Designing a minibinder against a Photorhabdus DUF695 protein

The surface this binder covers, on a DUF695 domain-containing protein from Photorhabdus, is a set of beta strands with neighboring loops and helices. The strands supply many hydrophobic and aromatic side chains, with serines and charged residues among and around them.

Target sequence: MIKYHSLKNKTIGGIGKVSSYDIEFTFNSKKPQTFQLVFFPLTDDIVGAERIAEIYDVNPNILFAVSIIFFDQAYESIPIDELNGRTPFDKIDKTVHYNRNENNYFFNVLISYILDYIEESKVHYLYFSGYSDSHKRTYERLLQKVQSRLILEYEDLGGGDYVVKTCYSNQEEGNSG

Starting binder sequence: MDKKELEERFEEILERFEKILEKLEEMIEELKEEGDYEMVRLVKAVYYPFKKRMEKIEEEWDQ

The 63-residue minibinder meets this surface with two helices, the second making most of the contacts. Every structure and binding outcome here comes from computation, not measurement. Each variant makes substitutions in the binder and is compared with the baseline, the best design so far.

The first variant pairs Phe50→Tyr with Lys52→Leu in helix 2, and predicted binding is improved. Tyr50 keeps a ring against the target's Phe40 and Asp44 and, with its added hydroxyl, hydrogen bonds to the backbone of target Pro41. Leu52 lies against target Tyr131 as the lysine did, but without a charge. Either change could be responsible, and both enter the baseline.

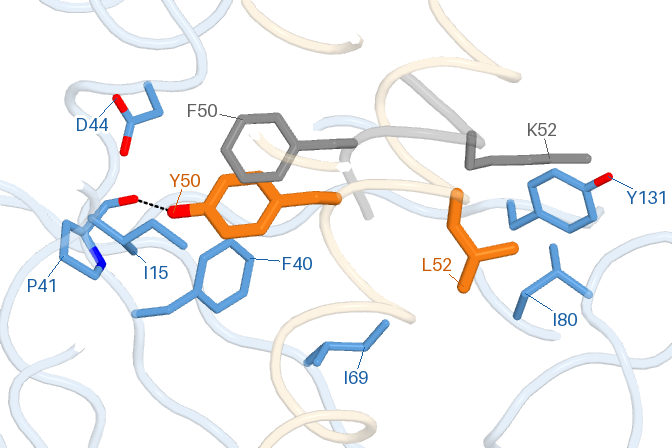
Phe50→Tyr and Lys52→Leu near target Phe40, Pro41, Asp44 and Tyr131, with old side chains in gray, new ones in orange and target residues in blue. Throughout, dashed lines are the polar contacts of just the one model drawn; the text counts only contacts that most of the models share.

Phe17→Tyr in helix 1, together with Met39→Glu in helix 2, leaves predicted binding unchanged. Tyr17 adds a hydrogen bond to target Asp45, which the phenylalanine already touched, and Glu39 adds a salt bridge to its contact with target Lys10. These bonds may only repay the cost of drawing polar groups out of water. Neither substitution is kept.

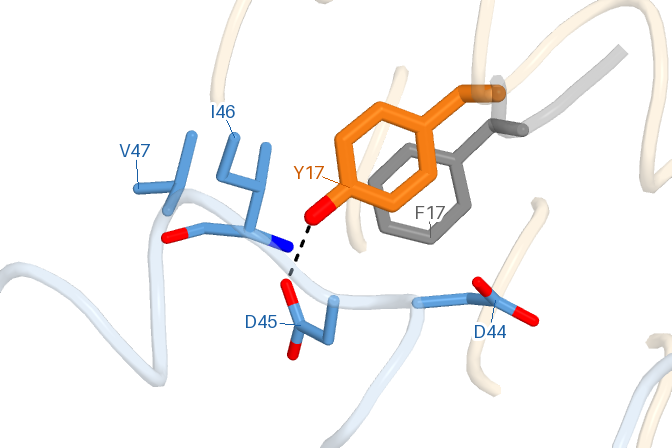
Phe17→Tyr beside target Asp44, Asp45, Ile46 and Val47.

With Lys23→Tyr and Leu24→Phe in helix 1, predicted binding is reduced. Lys23 had no consistent partner, and the tyrosine only grazes target Gly13. Phe24 keeps the leucine's contact with target Ile15 and also reaches Ile12. The contacts do not explain the loss, though the rings may be an awkward fit. The baseline stands.

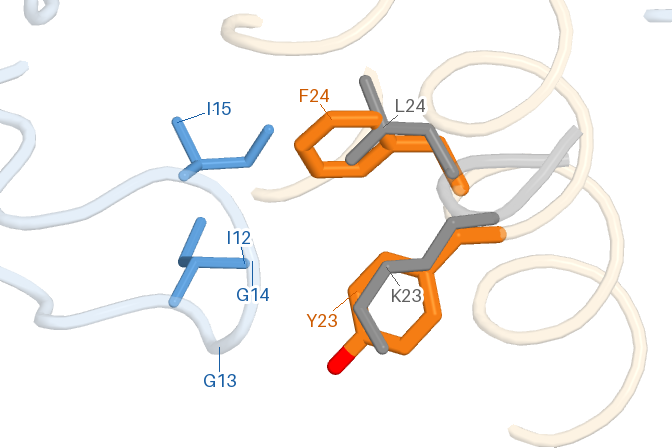
Lys23→Tyr and Leu24→Phe alongside target Ile12, Gly13, Gly14 and Ile15.

Combining Tyr48→His and Arg53→Ile in helix 2 is predicted to destabilize the complex severely. In the baseline, Tyr48 hydrogen bonds to the target backbone at Tyr75 and Ile78, while Arg53 forms salt bridges with target Asp45 and Asp161 and a hydrogen bond with Tyr127. Histidine has less reach than tyrosine, and isoleucine cannot pair with acids. The variant cannot be placed reliably on the target, so its own contacts are unknown, and it is dropped.

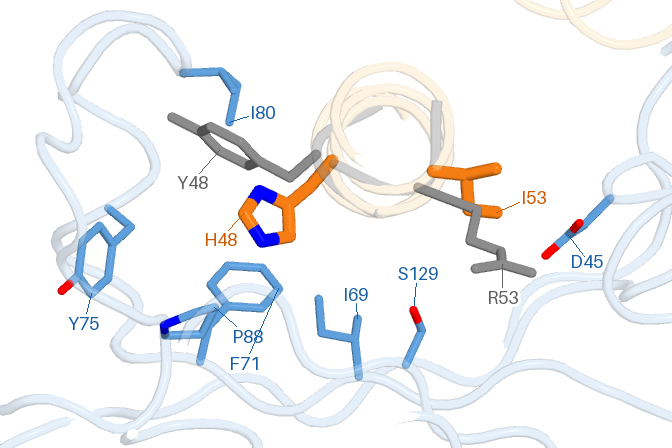
Tyr48→His and Arg53→Ile laid onto the baseline's pose, near target Asp45, Tyr75, Ile80 and Ser129.

Leu42→Val, alone in helix 2, reduces predicted binding. The leucine rests against Lys10 on a target strand. Valine is shorter and less favorable in a helix, which may matter in this baseline, but the modelled binding position is too uncertain to show a cause. Leucine stays.

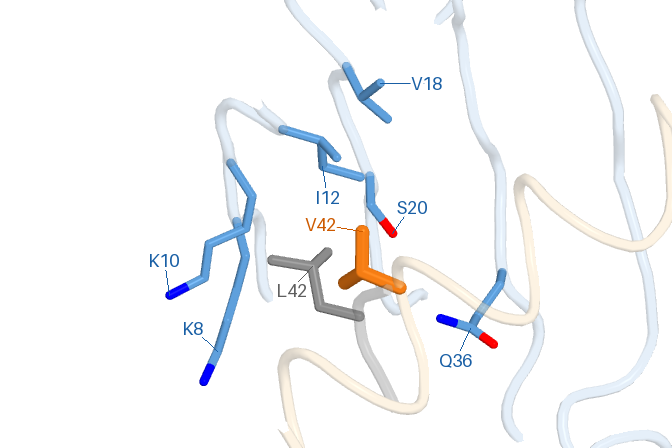
Leu42→Val among target Lys10, Ile12, Val18 and Ser20.

Predicted binding is unchanged by Met39→Asp. Like the methionine, the aspartate touches target Lys10, and it adds a salt bridge, while the binder's Arg16 gains another with target Asp44. Both acids have now paired with this lysine without evident benefit, perhaps because water competes well for the charges. Met39 remains.

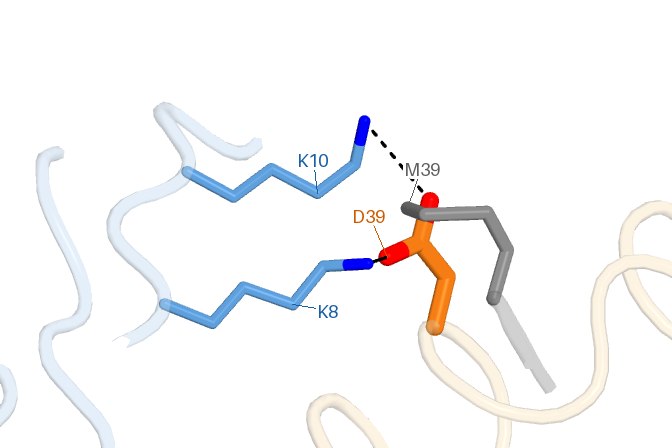
Met39→Asp with target Lys8 and Lys10.

Arg53→Leu and Glu55→Lys, both in helix 2, greatly reduce predicted binding. Glu55 has no regular contact in the baseline, whereas Arg53 bridges target Asp45 and Asp161, something leucine cannot do. That makes the arginine the likelier cause, although the charge reversal at position 55 could contribute. No trustworthy arrangement of the complex emerges, and the pair is discarded.

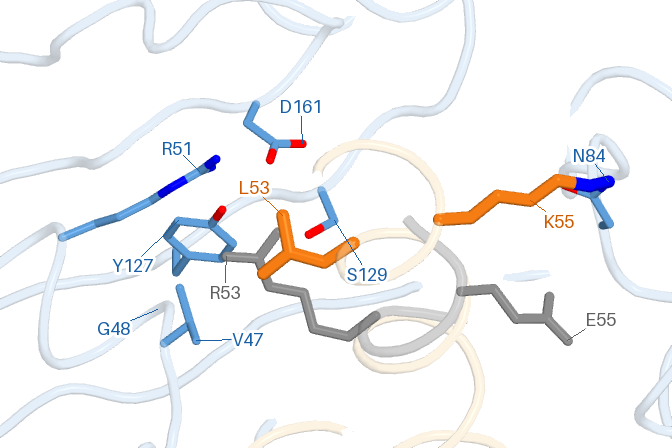
Arg53→Leu and Glu55→Lys near target Arg51, Tyr127, Ser129 and Asp161.

A variant carrying Met27→Ile in helix 1 and Tyr48→Asp in helix 2 is predicted to destabilize the complex sharply. Met27 lay against target Ile12, and Tyr48 both touched target Tyr75 and hydrogen bonded to the target backbone. Aspartate replaces that long ring with a short, charged group, while isoleucine is less flexible than methionine. With the binder's placement unresolved, the two effects cannot be separated. Neither is carried forward.

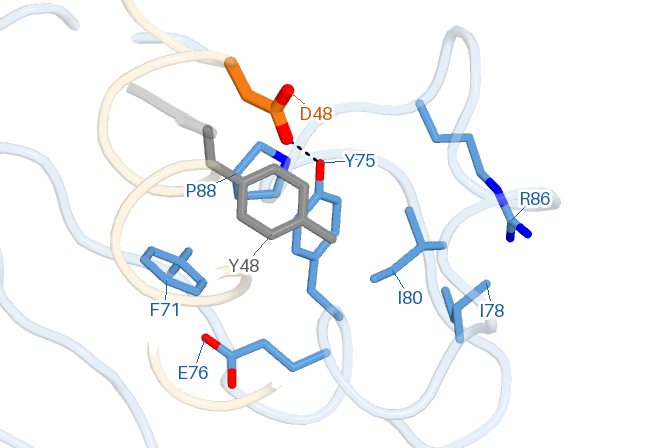
Tyr48→Asp with target Tyr75, Glu76, Ile78 and Ile80.

Under Val46→Ala and Ile57→Asp in helix 2, predicted binding falls steeply. Both original residues make hydrophobic contacts, Val46 with target Val18 and Ile57 with target Val47. Alanine plausibly leaves a gap, and aspartate would put a charge against a nonpolar side chain, but the model gives no dependable geometry to confirm either idea. The baseline is retained.

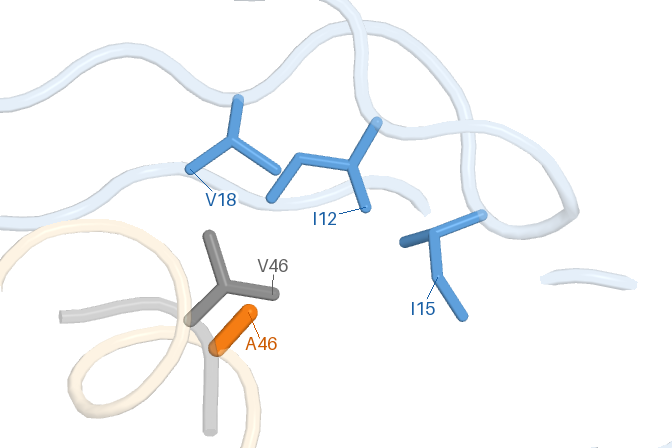
Val46→Ala facing target Ile12, Ile15 and Val18.

Arg53→His, made by itself, reduces predicted binding. Histidine is shorter than arginine and mostly neutral, so it is unlikely to sustain the salt bridges to target Asp45 and Asp161. Its actual contacts are uncertain, but this single substitution shows that Arg53 matters to the prediction in its own right. The arginine stays.

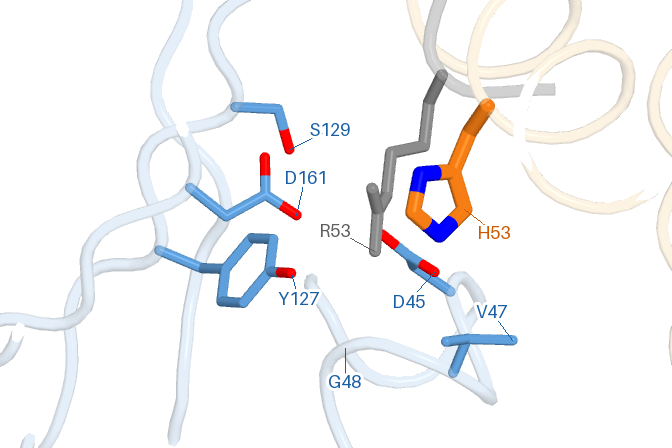
Arg53→His near target Asp45, Tyr127, Ser129 and Asp161.

Pro49→Tyr in helix 2 is predicted to stabilize the complex. The tyrosine keeps the proline's contacts with Phe40 and Ile69 on the target's strands, and extends to hydrogen bond with target Asp45 and Ser67. Its ring and hydroxyl appear well matched to a hydrophobic patch with polar neighbors, and removing a proline may also help the helix. Some contacts disappear, including the bond from binder Tyr50 to target Pro41, yet this becomes the new baseline.

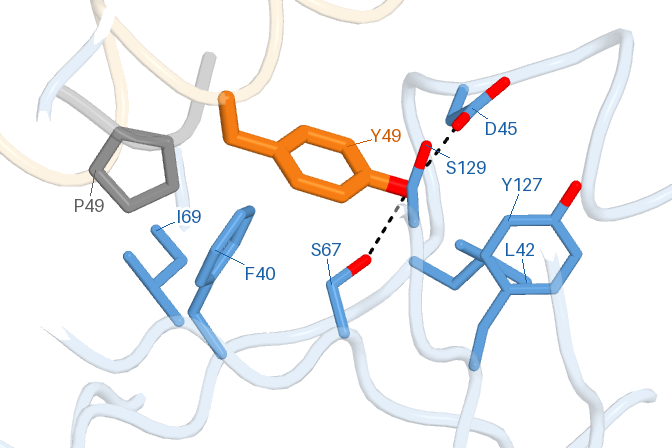
Pro49→Tyr among target Phe40, Asp45, Ser67 and Ile69.

Arg16→Gln in helix 1 makes no appreciable difference to predicted binding. The arginine leans on target Ile46, while the shorter glutamine only brushes it. That contact and the positive charge seem to contribute little, and the substitution is not adopted.

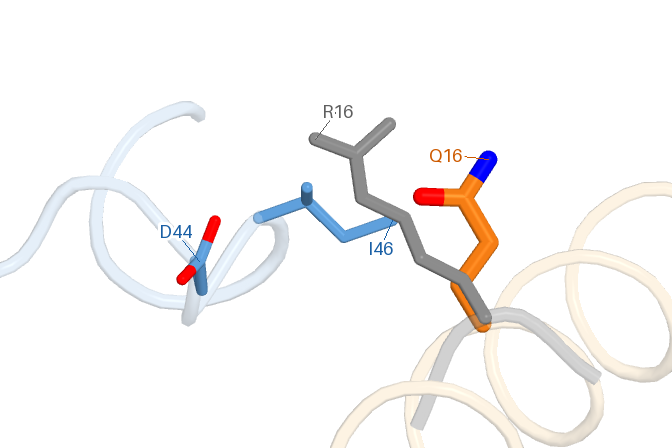
Arg16→Gln beside target Asp44 and Ile46.

When Glu38→Met and Ala45→Glu are made in helix 2, predicted binding is reduced. Met38 still touches target Lys8 but gives up the salt bridge. Ala45 sat against target Phe71, and the glutamate adds contact with target Val38 and hydrogen bonds to Ser20 and Gln36. Holding a charge beside hydrophobic strand residues may cost more than those bonds return, or the lost salt bridge may be responsible. Both are set aside.

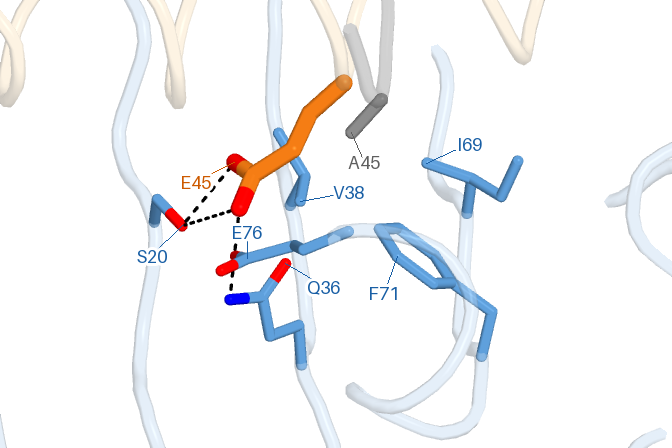
Ala45→Glu among target Ser20, Gln36, Val38 and Phe71.

Tyr48→Glu with Glu55→Gln leaves predicted binding about level. In the current baseline, Tyr48 lies against target Ile80, Leu83 and Pro88. Glutamate keeps the Pro88 contact and hydrogen bonds to target Tyr75, while Gln55 loses a hydrogen bond to target Tyr131. The earlier losses involving position 48 therefore do not establish a need for a ring: the accompanying substitutions, side-chain reach or the older baseline could explain them. The baseline does not change.

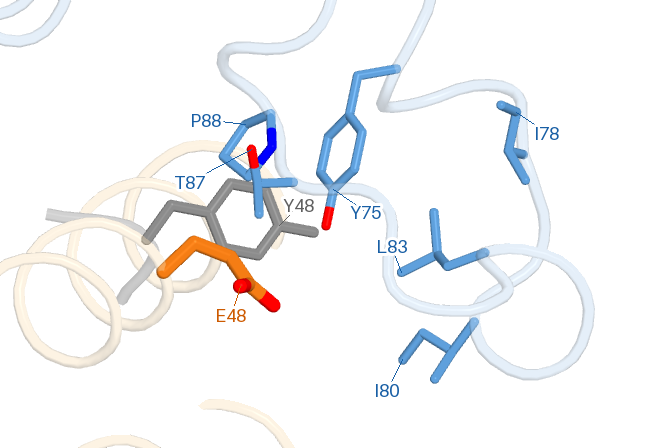
Tyr48→Glu near target Tyr75, Ile80, Leu83 and Pro88.

The helix 2 pair Lys44→Arg and Lys51→Ser is predicted neither to stabilize nor to destabilize the complex. Lys44 hydrogen bonds to the target backbone at Glu76 and Ile78. Arginine keeps the latter bond and touches target Ile80, apparently an even trade. Position 51 makes no lasting contact with either side chain, and both lysines stay.

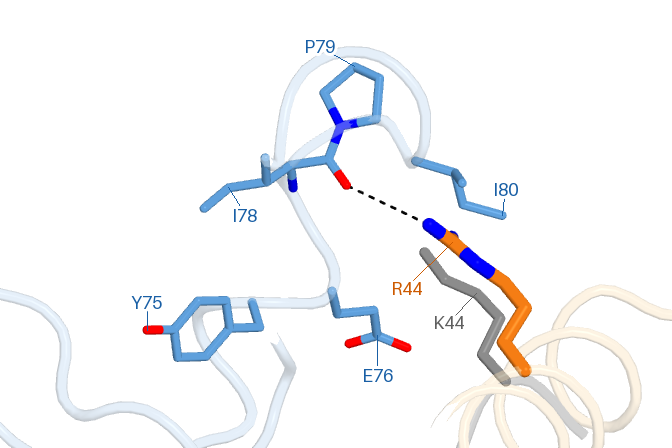
Lys44→Arg alongside target Glu76, Ile78 and Ile80.

Predicted binding is reduced by Tyr50→Val together with Glu55→Gln. Tyr50 covers target Phe40, Asp44 and Asp45, and the small valine holds none of those contacts. Gln55 again loses the bond to target Tyr131, but since that was tolerated in another pairing, the missing ring is the more probable cause. The variant is dropped.

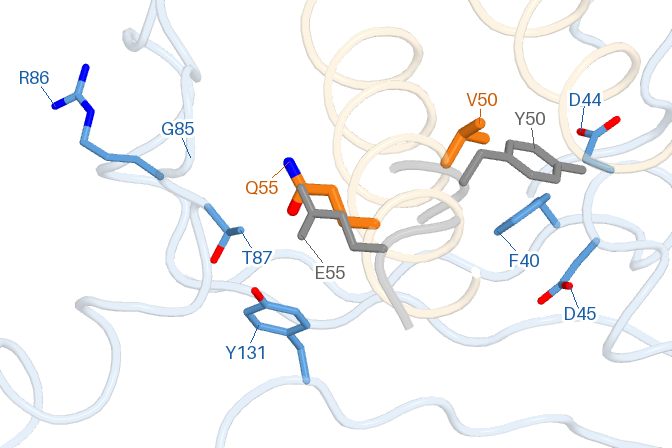
Tyr50→Val and Glu55→Gln with target Phe40, Asp44, Asp45 and Tyr131.

Val46→Ile in helix 2 improves predicted binding. In this baseline the valine touches target Ile15 and Phe40, and isoleucine keeps both while also reaching Val18. One extra carbon seems to fill space over the hydrophobic strands, with no polar group to bury. The substitution joins the baseline.

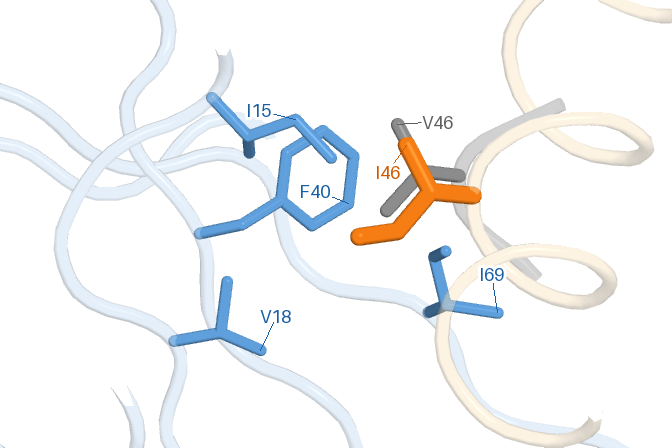
Val46→Ile against target Ile15, Val18 and Phe40.

Leu42→Val, repeated on this baseline, leaves predicted binding unchanged. Leucine now contacts target Val18, Ser20 and Val38. Valine loses Val18, and the binder's Asp36 gains a salt bridge with target Lys10. The same substitution was harmful earlier, so its effect appears to depend on context, possibly because binder Tyr49 and Ile46 now secure the helix. Leu42 is retained.

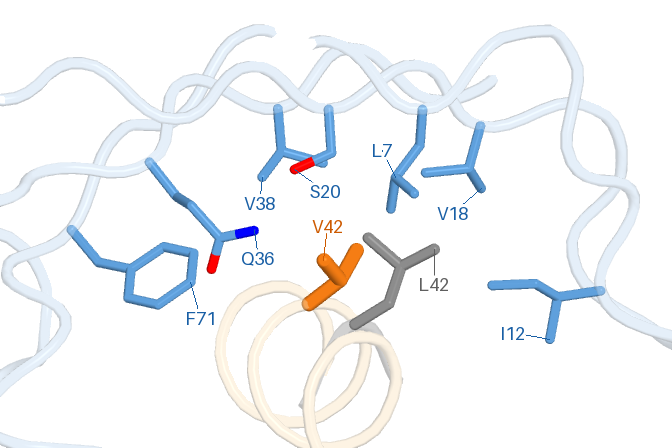
Leu42→Val among target Ile12, Val18, Ser20 and Val38.

Phe17→Tyr and Leu21→Ile in helix 1 are together predicted to stabilize the complex. Phe17 touched only target Asp45. Tyr17 hydrogen bonds to that residue and to the backbone of target Ile46 and Val47, nestling against all three. Position 21 has no persistent target contact before or after. The new bonds suggest a role for the tyrosine, but it brought no gain in its earlier pairing, so Ile21 or the changed baseline may help position it. Both are kept.

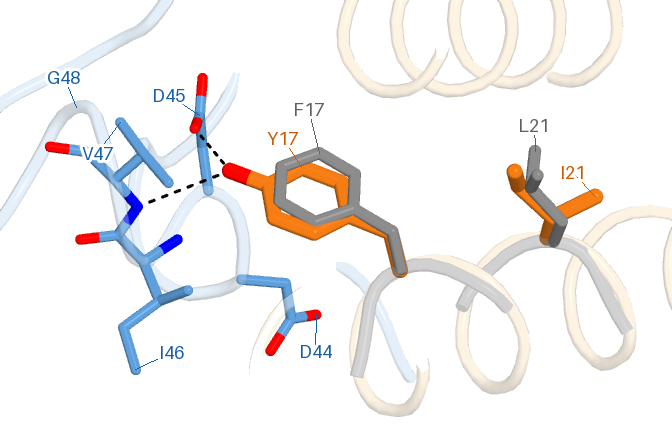
Phe17→Tyr and Leu21→Ile with target Asp45, Ile46 and Val47.

That variant is the best design overall, and its predicted binding is greatly improved over the start, with a confidently modelled interface. It carries Phe17→Tyr, Leu21→Ile, Val46→Ile, Pro49→Tyr, Phe50→Tyr and Lys52→Leu.

Final binder sequence: MDKKELEERFEEILERYEKIIEKLEEMIEELKEEGDYEMVRLVKAIYYYYKLRMEKIEEEWDQ

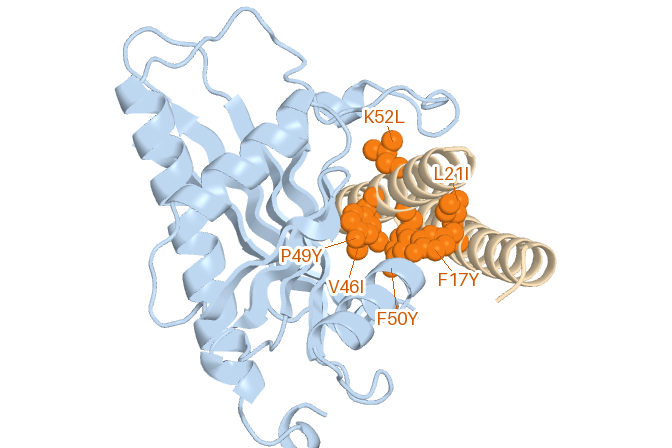
The whole final complex, with the target in pale blue, the binder in pale orange and side chains that differ from the start as orange spheres.

The predictions favor a binder that fits the target's hydrophobic strands closely and surrounds target Asp45 with polar partners. On the binder, that means isoleucine at 46 over target Ile15, Val18 and Phe40, tyrosine at 49 reaching target Asp45 and Ser67, and an aromatic ring at 50. Position 53 calls for the length and positive charge of arginine, spanning target Asp45 and Asp161. Tyrosine at 17, also bonded to Asp45, and leucine at 52, against target Phe89 and Tyr131, belong to favored pairs, though neither was tested alone.

The predictions disfavor replacing binder Arg53 and, on the less certain evidence of paired substitutions, shrinking positions 46 or 50, placing acids at 45 or 57, or putting rings at 23 and 24. Position 48 deserves care, since glutamate was tolerated while variants with histidine or aspartate fared very poorly. The changes tried at 16, 39, 44 and 51 made little difference. Extra contacts alone do not ensure better predicted binding on this surface, where the favored variants keep their hydrophobic packing and build on it.